# Sequential Edits to a Nanobody against the DNA-Binding Domain of *Streptomyces* LexA

The target was the LexA repressor DNA-binding domain-containing protein from *Streptomyces*.

Target sequence: MNEVPTERQVQILRAIRSWIAEHGEGPSLRQIGDLVGLSSTASVAYQLARMEELGMISRSARRWHSVRLGG

Starting nanobody, with residues numbered sequentially along the chain: QVQLQESGGGLVQPGGSLRLSCAASGSTSGIRLIGWYRQVPGKERELVATINSYGKGFFADSARGRFTISRGNAKNTVYLQMNNLKPEDTAVYYCWSLIDNYFVEETWGQGTQVTVSS

Predicted starting complex, target first:
């Protein structure tokens, strides 16, 4: 139940950081999925929600990504 | 910037205990998560335990039931209490933190050696 972040979740975090460093803006859900091998944006959204519960990301960071994705 | 300094490593016999400390300094108000990775030579680092900003601890299967994680009264220090240590726990332990700023950032300590051997 209280399991540490998964390897996939850490990979998502690092992919987001690399994307922002390279492009100056947050990646879309589809772009995240392509980077980490998740075929659906629903799967990416699930992982991001789980990562927020774990404390890896904040809700405002998720909202920022949503707005940048063309809301 | 956030800097992490580990301490508390050492040599201990199987069944023994160690308490690792990670002191965070600098711009610590943005810390979202602090935790511990460990690395056995020739293997990838693995996440052992984390504690979030609310004080809730999370553990890998290998640590569950034997390790606890807590914050000190000053809140900038995190402790990993390791009990019933086994030779398999021998590794370099790295403090690791996620910082919430404009970008999500990671910070690593320099590592502290834990050796469990008879």
């Amino acid at each position: 139940m209280n399991e540490v972040p998964t390897e996939r979740q850490v990979q998502i975090l690092r992919a987001i950081r690399s994307w922002i460093a390279e492009h100056g803006e947050g990646p879309s859900l589809r772009q995240i999925g392509d980077l980490v091998g998740l075929s659906s944006t629903a799967s990416v959204a699930y992982q991001l929600a789980r990562m927020e519960e774990l404390g890896m990301i904040s809700r405002s960071a998720r909202r920022w990504h949503s707005v940048r994705l063309g809301g | 910037q956030v800097q992490l300094q580990e301490s508390g490593g050492g040599l201990v016999q199987p069944g023994g205990s160690l308490r690792l400390s990670c002191a965070a300094s600098g711009s610590t108000s943005g810390i979202r998560l602090i935790g511990w990775y460990r690395q056995v030579p020739g293997k990838e680092r693995e996440l052992v335990a984390t504690i979030n900003s609310y004080g809730k601890g999370f553990f890998a299967d290998s640590a569950r039931g034997r390790f606890t994680i807590s914050r000190g009264n000053a809140k900038n220090t995190v402790y990993l209490q390791m009990n019933n240590l086994k030779p398999e726990d021998t590794a370099v332990y790295y403090c690791w933190s996620l910082i919430d700023n404009y970008f999500v950032e990671e910070t690593w300590g320099q590592g502290t050696q834990v050796t469990v051997s008879s």

All structures and all outcomes described here were computed, not measured in the laboratory.

## 1. D100N

Design 1 carried the edit D100N in CDR3, and it was computed to be unfavorable against the reference, which at this point was the starting nanobody. The edit replaced a negatively charged side chain with a neutral amide of similar size. Neither the reference nor the edited design could be placed on the target with confidence, so the model offered no contacts to explain the result. Loss of the charge may have mattered, but that is only an inference. The reference was kept.

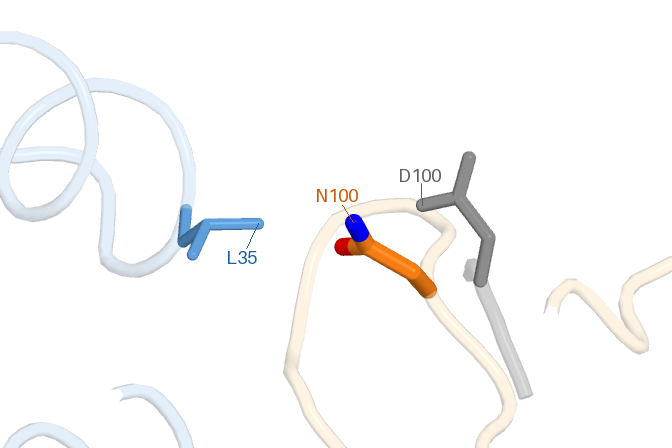
Close-up of D100N, with the old side chain in gray, the new one in orange and target residue L35 in blue; the old binder is laid onto the new pose. These views use one predicted model apiece and draw its polar contacts as dashes; the text follows the consensus of the predictions, so the two can differ.

## 2. Y102G

Design 2 made the edit Y102G, also in CDR3, and the predicted effect was neutral: it fared about the same as the reference. Glycine removed the whole aromatic side chain of the binder's Y102. Without a trustworthy placement for either version, it remained unknown whether that ring had been near the target at all. The reference was unchanged.

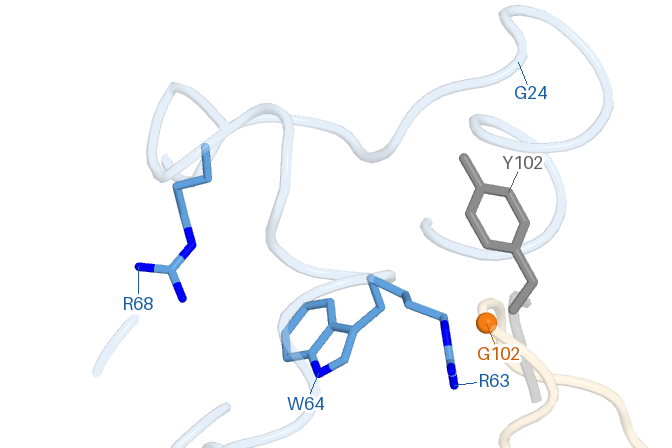
Close-up of Y102G, with target residues G24, R63, W64 and R68.

## 3. G57I

Design 3 tested G57I in CDR2, and it underperformed the reference in silico. Glycine has no side chain, whereas isoleucine is bulky, branched and nonpolar. The added bulk may have restricted the loop, but no reliable interface was modelled before or after the edit, so this could not be checked against contacts. The edit was not carried forward.

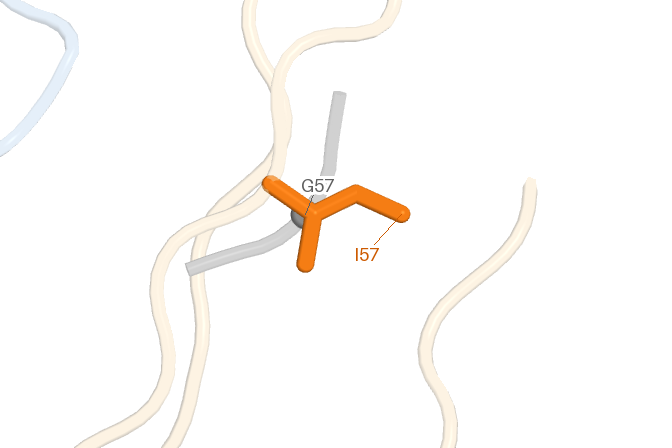
Close-up of G57I, with the old binder laid onto the new pose; no target residue is close enough to be drawn.

## 4. R32K + F58Y + Y102L

Design 4 combined R32K in CDR1, F58Y in CDR2 and Y102L in CDR3. Together they were expected to hurt binding. R32K kept the positive charge but changed the group that carries it, F58Y added a hydroxyl to an aromatic ring, and Y102L exchanged an aromatic side chain for an aliphatic one. The binder's position on the target was again uncertain, and the combination did not show which edit was responsible. The reference stayed in place.

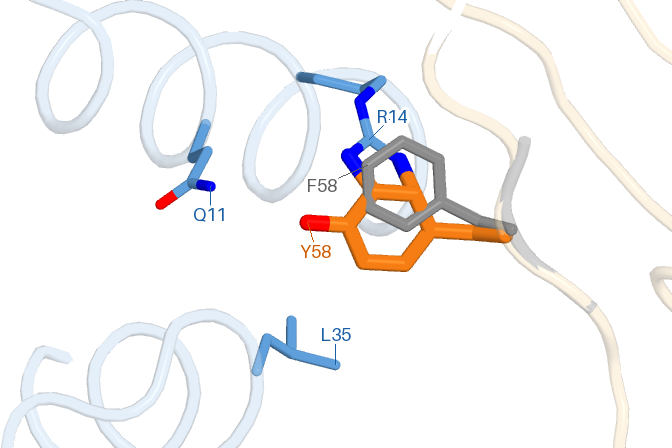
Close-up of F58Y in the combined design, with target residues Q11, R14 and L35; the old binder is laid onto the new pose.

## 5. R32Y

In Design 5, R32Y replaced the CDR1 arginine with tyrosine, and the predicted effect was negative. The edit removed a long, positively charged side chain and introduced an uncharged aromatic one. The loss of positive charge may have contributed, although no dependable contact was available to support this. The reference retained R32.

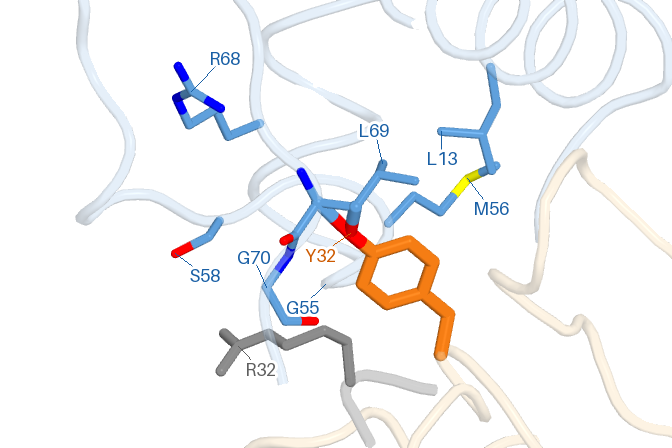
Close-up of R32Y, with target residues L13, G55, M56, S58, R68, L69 and G70.

## 6. G57N + V104E + E106Y

Design 6 joined G57N in CDR2 to V104E and E106Y in CDR3, and the set was computed to be unfavorable. G57N gave glycine a polar side chain, V104E put a charge in place of a nonpolar group, and E106Y removed a negative charge. The two CDR3 edits therefore shifted the acidic position along the loop. No confident interface accompanied either version, and the effects of the edits could not be separated. All three were dropped.

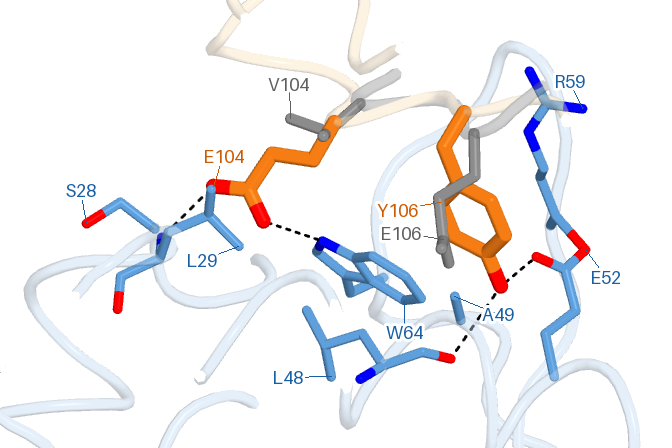
Close-up of V104E and E106Y, with target residues S28, L29, L48, A49, E52, R59 and W64; the old binder is laid onto the new pose.

## 7. F58Y

Design 7 made F58Y alone, and it too underperformed in silico. This isolated a change already seen within Design 4: on its own, the tyrosine was predicted to be worse than the phenylalanine. The side chains differ by one hydroxyl, so the added polarity may have been unwelcome. The modelled placement was too uncertain to identify a target partner, and F58 remained in the reference.

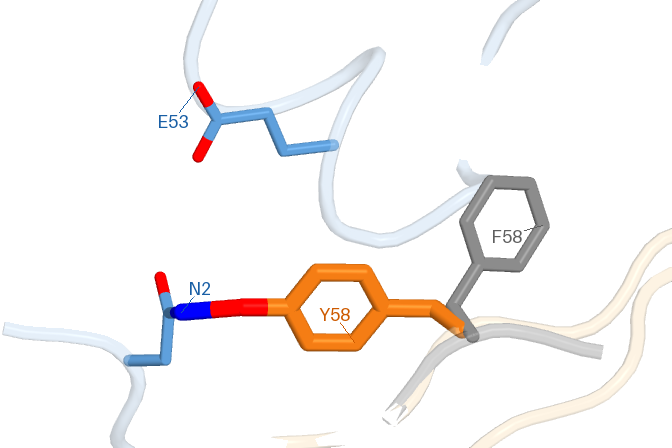
Close-up of F58Y, with target residues N2 and E53; the old binder is laid onto the new pose.

## 8. L98Y + V104N

Design 8 paired L98Y with V104N in CDR3, and the pair was expected to hurt. Both edits added polarity to nonpolar positions, L98Y through a larger aromatic side chain and V104N through an amide. That shared change may have been a burden, but there were no reliable contacts to test the idea, and neither edit was isolated. The reference kept L98 and V104.

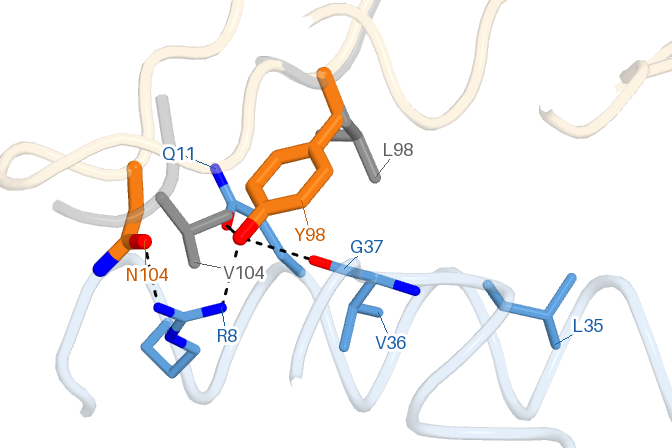
Close-up of V104N and L98Y, with target residues R8, Q11, L35, V36 and G37; the old binder is laid onto the new pose.

## 9. F59Y + I99V + N101R

Design 9 brought together F59Y in CDR2 and I99V and N101R in CDR3, and it outperformed the reference in silico by a large margin. It also gave the first confident placement on the target. In that model, the backbone of the binder's Y59 hydrogen-bonded with the backbone of the target's N2, while V99 and R101 made no lasting target contact. A backbone bond does not directly require the tyrosine side chain, so the contacts did not explain the gain or assign it to one edit. All three edits entered the new reference.

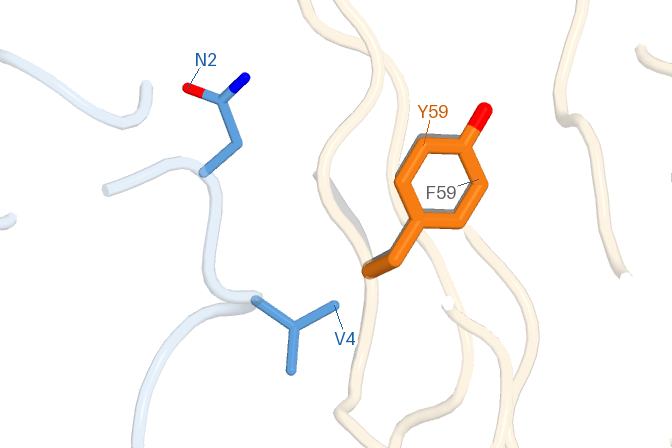
Close-up of F59Y, with target residues N2 and V4.

## 10. F103N

Design 10 tested F103N in CDR3, and the predicted effect was strongly negative. In the reference, the binder's F103 packed against the target's L13, I16, R17, I20 and I57; N103 had only a marginal contact with I20. The R32 side chain also lost its hydrogen bond to the backbone of G55, and Y102 lost its packing on I20 and W64. A small polar amide probably could not replace an aromatic ring on this largely nonpolar surface. F103 was retained.

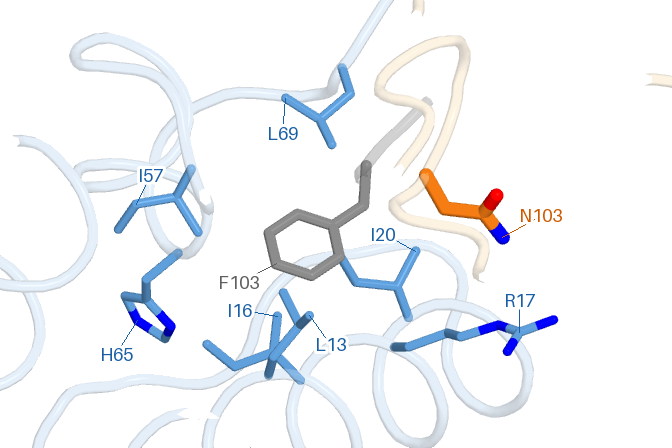
Close-up of F103N, with target residues L13, I16, R17, I20, I57, H65 and L69.

## 11. Y59F + D100E + F103Y

Design 11 combined Y59F in CDR2 with D100E and F103Y in CDR3, and the predicted effect was close to nil. F59 kept the backbone bond with N2 and gained another with V4. E100 formed side-chain hydrogen bonds to both the backbone and side chain of S58, which D100 had only grazed. Y103, however, kept packing only on R17 and I20. Elsewhere, R32 and L33 packed on M56, but R32 lost its bond to the G55 backbone and its packing on I57, and Y102 left W64. The gains and losses may have offset one another. The reference did not change.

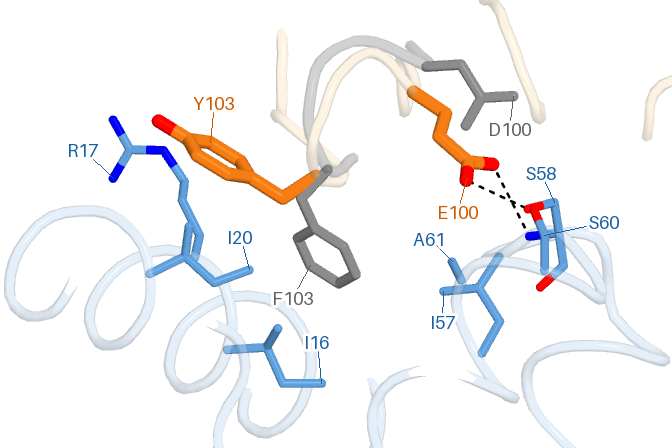
Close-up of F103Y and D100E, with target residues I16, R17, I20, I57, S58, S60 and A61.

## 12. L33P + G57S + Y102E

Design 12 introduced L33P in CDR1, G57S in CDR2 and Y102E in CDR3, and it was computed to be highly unfavorable. In the reference, L33 lay lightly against P5, L54, G55 and M56, G57 brushed N2, and Y102 packed on I20 and W64. With the three edits, no confident placement remained. Putting a charged glutamate where Y102 had met nonpolar I20 may have contributed, but the trio did not isolate it. None of the edits was kept.

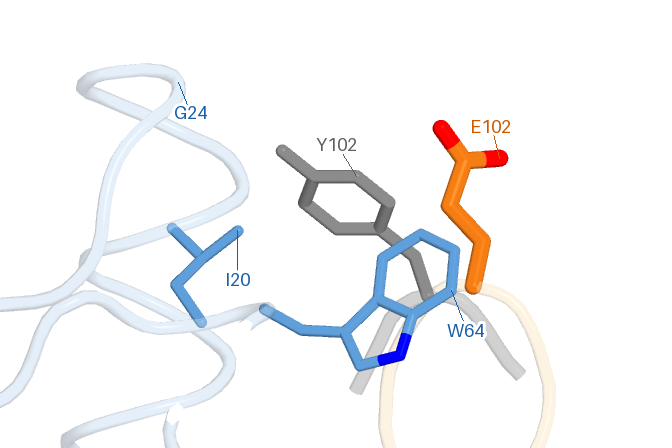
Close-up of Y102E, with target residues I20, G24 and W64; the variant is laid onto the earlier design's pose.

## 13. Y102E + F103Y

Design 13 placed Y102E beside F103Y in CDR3, and it underperformed the reference by a wide margin in silico. E102 lost the packing on I20 and W64, while Y103 retained only a slight contact with R17. F58 no longer packed on N2 and V4, and the backbone bonding of Y59 moved from N2 to E3. A new contact between the binder's D61 and the target's M1 did not offset the predicted loss. The charge at position 102 was a plausible cause, since F103Y had been tolerated in the different company of Design 11, but it was not tested alone. The reference was kept.

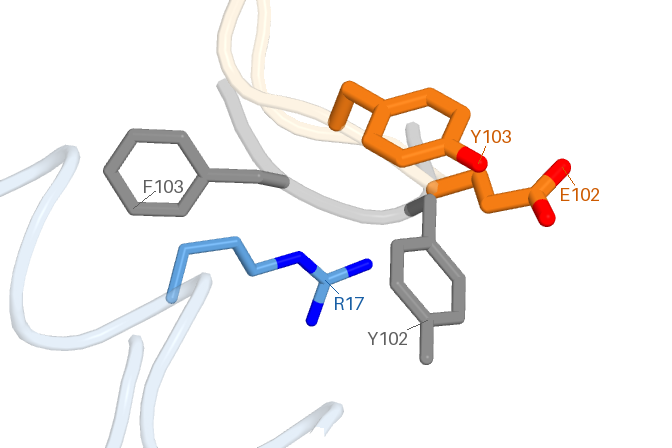
Close-up of F103Y and Y102E, with target residue R17; the old binder is laid onto the new pose.

## 14. R32E

Design 14 made the single edit R32E in CDR1, and it was expected to hurt badly. The reference arginine used its side chain to hydrogen-bond to the backbone of G55 and packed on I57 and S58. With glutamate, the confident placement disappeared. Reversing the charge probably removed an interaction that suited arginine. R32 stayed.

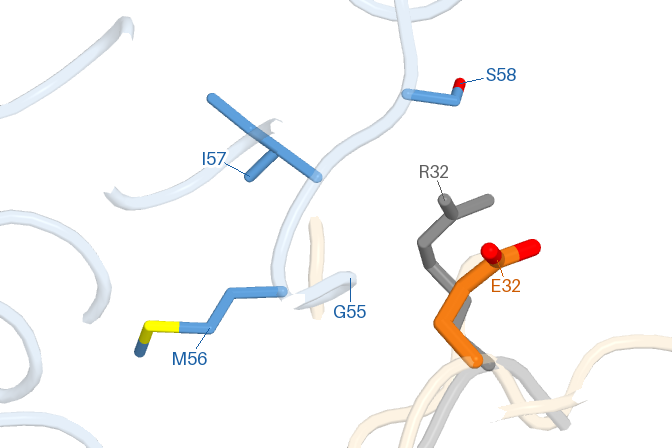
Close-up of R32E, with target residues G55, M56, I57 and S58; the variant is laid onto the earlier design's pose.

## 15. L33I

Design 15 exchanged leucine for isoleucine through L33I in CDR1, and the edit was computed to be favorable. L33 had made only light contact with P5, L54, G55 and M56, whereas I33 packed more firmly on G55 and M56. The two side chains are equally nonpolar and differ in branching, so a better fit in shape may explain the gain. I33 was carried into the new reference.

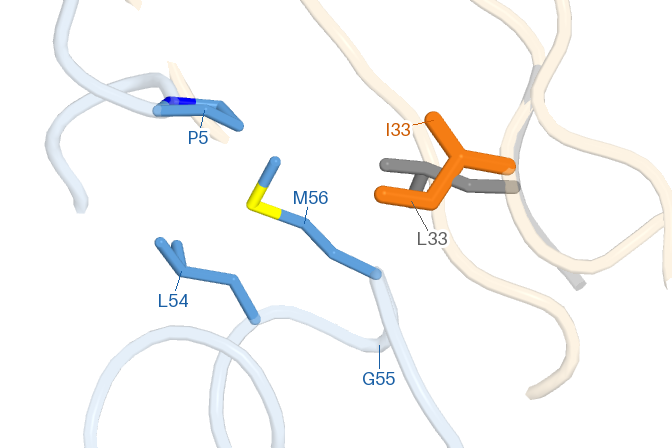
Close-up of L33I, with target residues P5, L54, G55 and M56.

## 16. Y102M + E105D

Design 16 combined Y102M and E105D in CDR3, and it outperformed the reference in silico. M102 still packed on I20, as Y102 had done, so a flexible nonpolar side chain evidently suited the modelled site. The other changes did not account for the gain: D105 touched R17 only lightly where E105 had packed on it, and R64 lost its side-chain hydrogen bond to the backbone of N2. The improvement therefore belonged to the pair, and both edits became part of the reference.

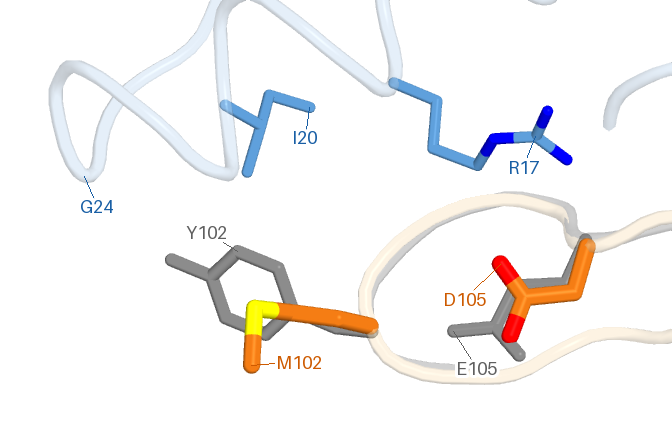
Close-up of Y102M and E105D, with target residues R17, I20 and G24.

## 17. R32D + T50N + G57S

Design 17 joined R32D in CDR1 to T50N and G57S in CDR2, and the predicted effect was strongly negative. R32 had hydrogen-bonded through its side chain to the backbones of G55 and I57 while packing on I57 and S58. T50 had lain lightly against V4 and P5, and G57 against N2. The confident placement was lost. The reversed charge at position 32 may have contributed, in line with Design 14, though the other edits could also have played a part. The reference was unchanged.

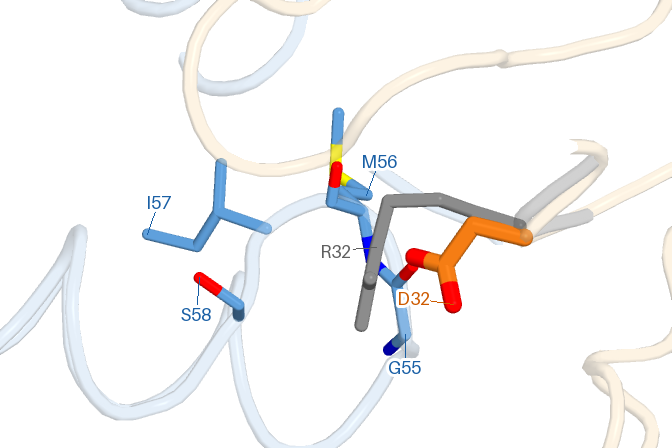
Close-up of R32D, with target residues G55, M56, I57 and S58; the variant is laid onto the earlier design's pose.

## 18. F58M

Design 18 tested F58M in CDR2, and it was computed to be far less favorable than the reference. F58 had packed on N2, E3, V4 and L54, and the model with methionine gave no confident placement. Methionine is nonpolar but not aromatic, while the tyrosine of Design 7 was aromatic but more polar. The site may therefore favor a ring that is also wholly nonpolar. F58 was retained.

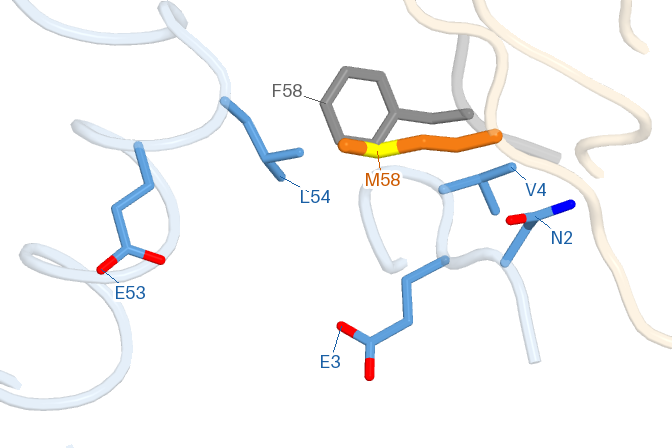
Close-up of F58M, with target residues N2, E3, V4, E53 and L54.

## Final Design

The best design overall was Design 16, predicted to be far better than the starting nanobody. It carried L33I, F59Y, I99V, N101R, Y102M and E105D, and its modelled interface was held with moderate confidence.

Final nanobody sequence: QVQLQESGGGLVQPGGSLRLSCAASGSTSGIRIIGWYRQVPGKERELVATINSYGKGFYADSARGRFTISRGNAKNTVYLQMNNLKPEDTAVYYCWSLVDRMFVDETWGQGTQVTVSS

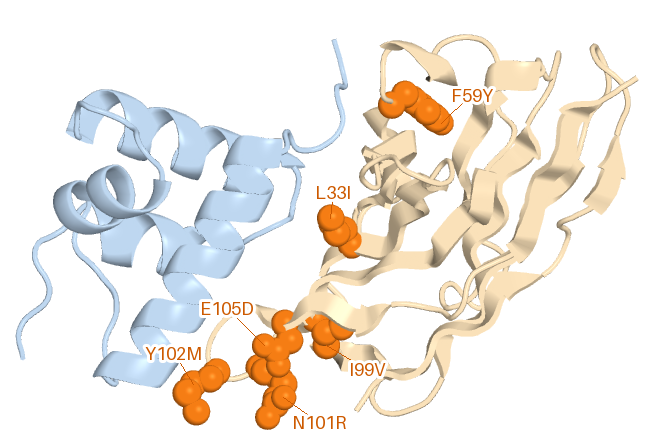
The whole final complex, with the target in pale blue, the binder in pale orange and the side chains that differ from the start shown as orange spheres.

## What This Target Favors in a Binder

The predictions favor a nonpolar CDR3 surface against the target's L13, I16, I20, I57 and A61. F103 is central to it: asparagine was strongly unfavorable there, while tyrosine was tolerated in one combination but not in another. Position 102 appears to suit a nonpolar side chain facing I20. Methionine succeeded alongside E105D, and glutamate appeared only in combinations that fared far worse. L98 and V104 also pack on L13, and polar replacements there were unfavorable in combination.

In CDR1, arginine is favored at position 32, where its side chain reaches the backbones of G55 and I57. Tyrosine and glutamate each did worse alone, and lysine and aspartate did worse in company. Isoleucine is preferred to leucine at position 33, beside G55. In CDR2, phenylalanine is favored at position 58 against N2, E3, V4 and L54, over both tyrosine and methionine. Position 59 contributes through its backbone, and both phenylalanine and tyrosine were compatible with that. Glycine at position 57 is the safer choice, since isoleucine was unfavorable alone and asparagine and serine appeared only in losing combinations.

Charge should complement the target. In the final model, the binder's E106 forms salt bridges with R14 and R17, and its R64 forms one with E3. Acidic binder residues near E3 or E7 are less attractive, as D61 and E44 already place like charges there. Above all, the predictions advise against an acid at position 32 and a small polar residue at position 103, and they cast doubt on an acid at position 102.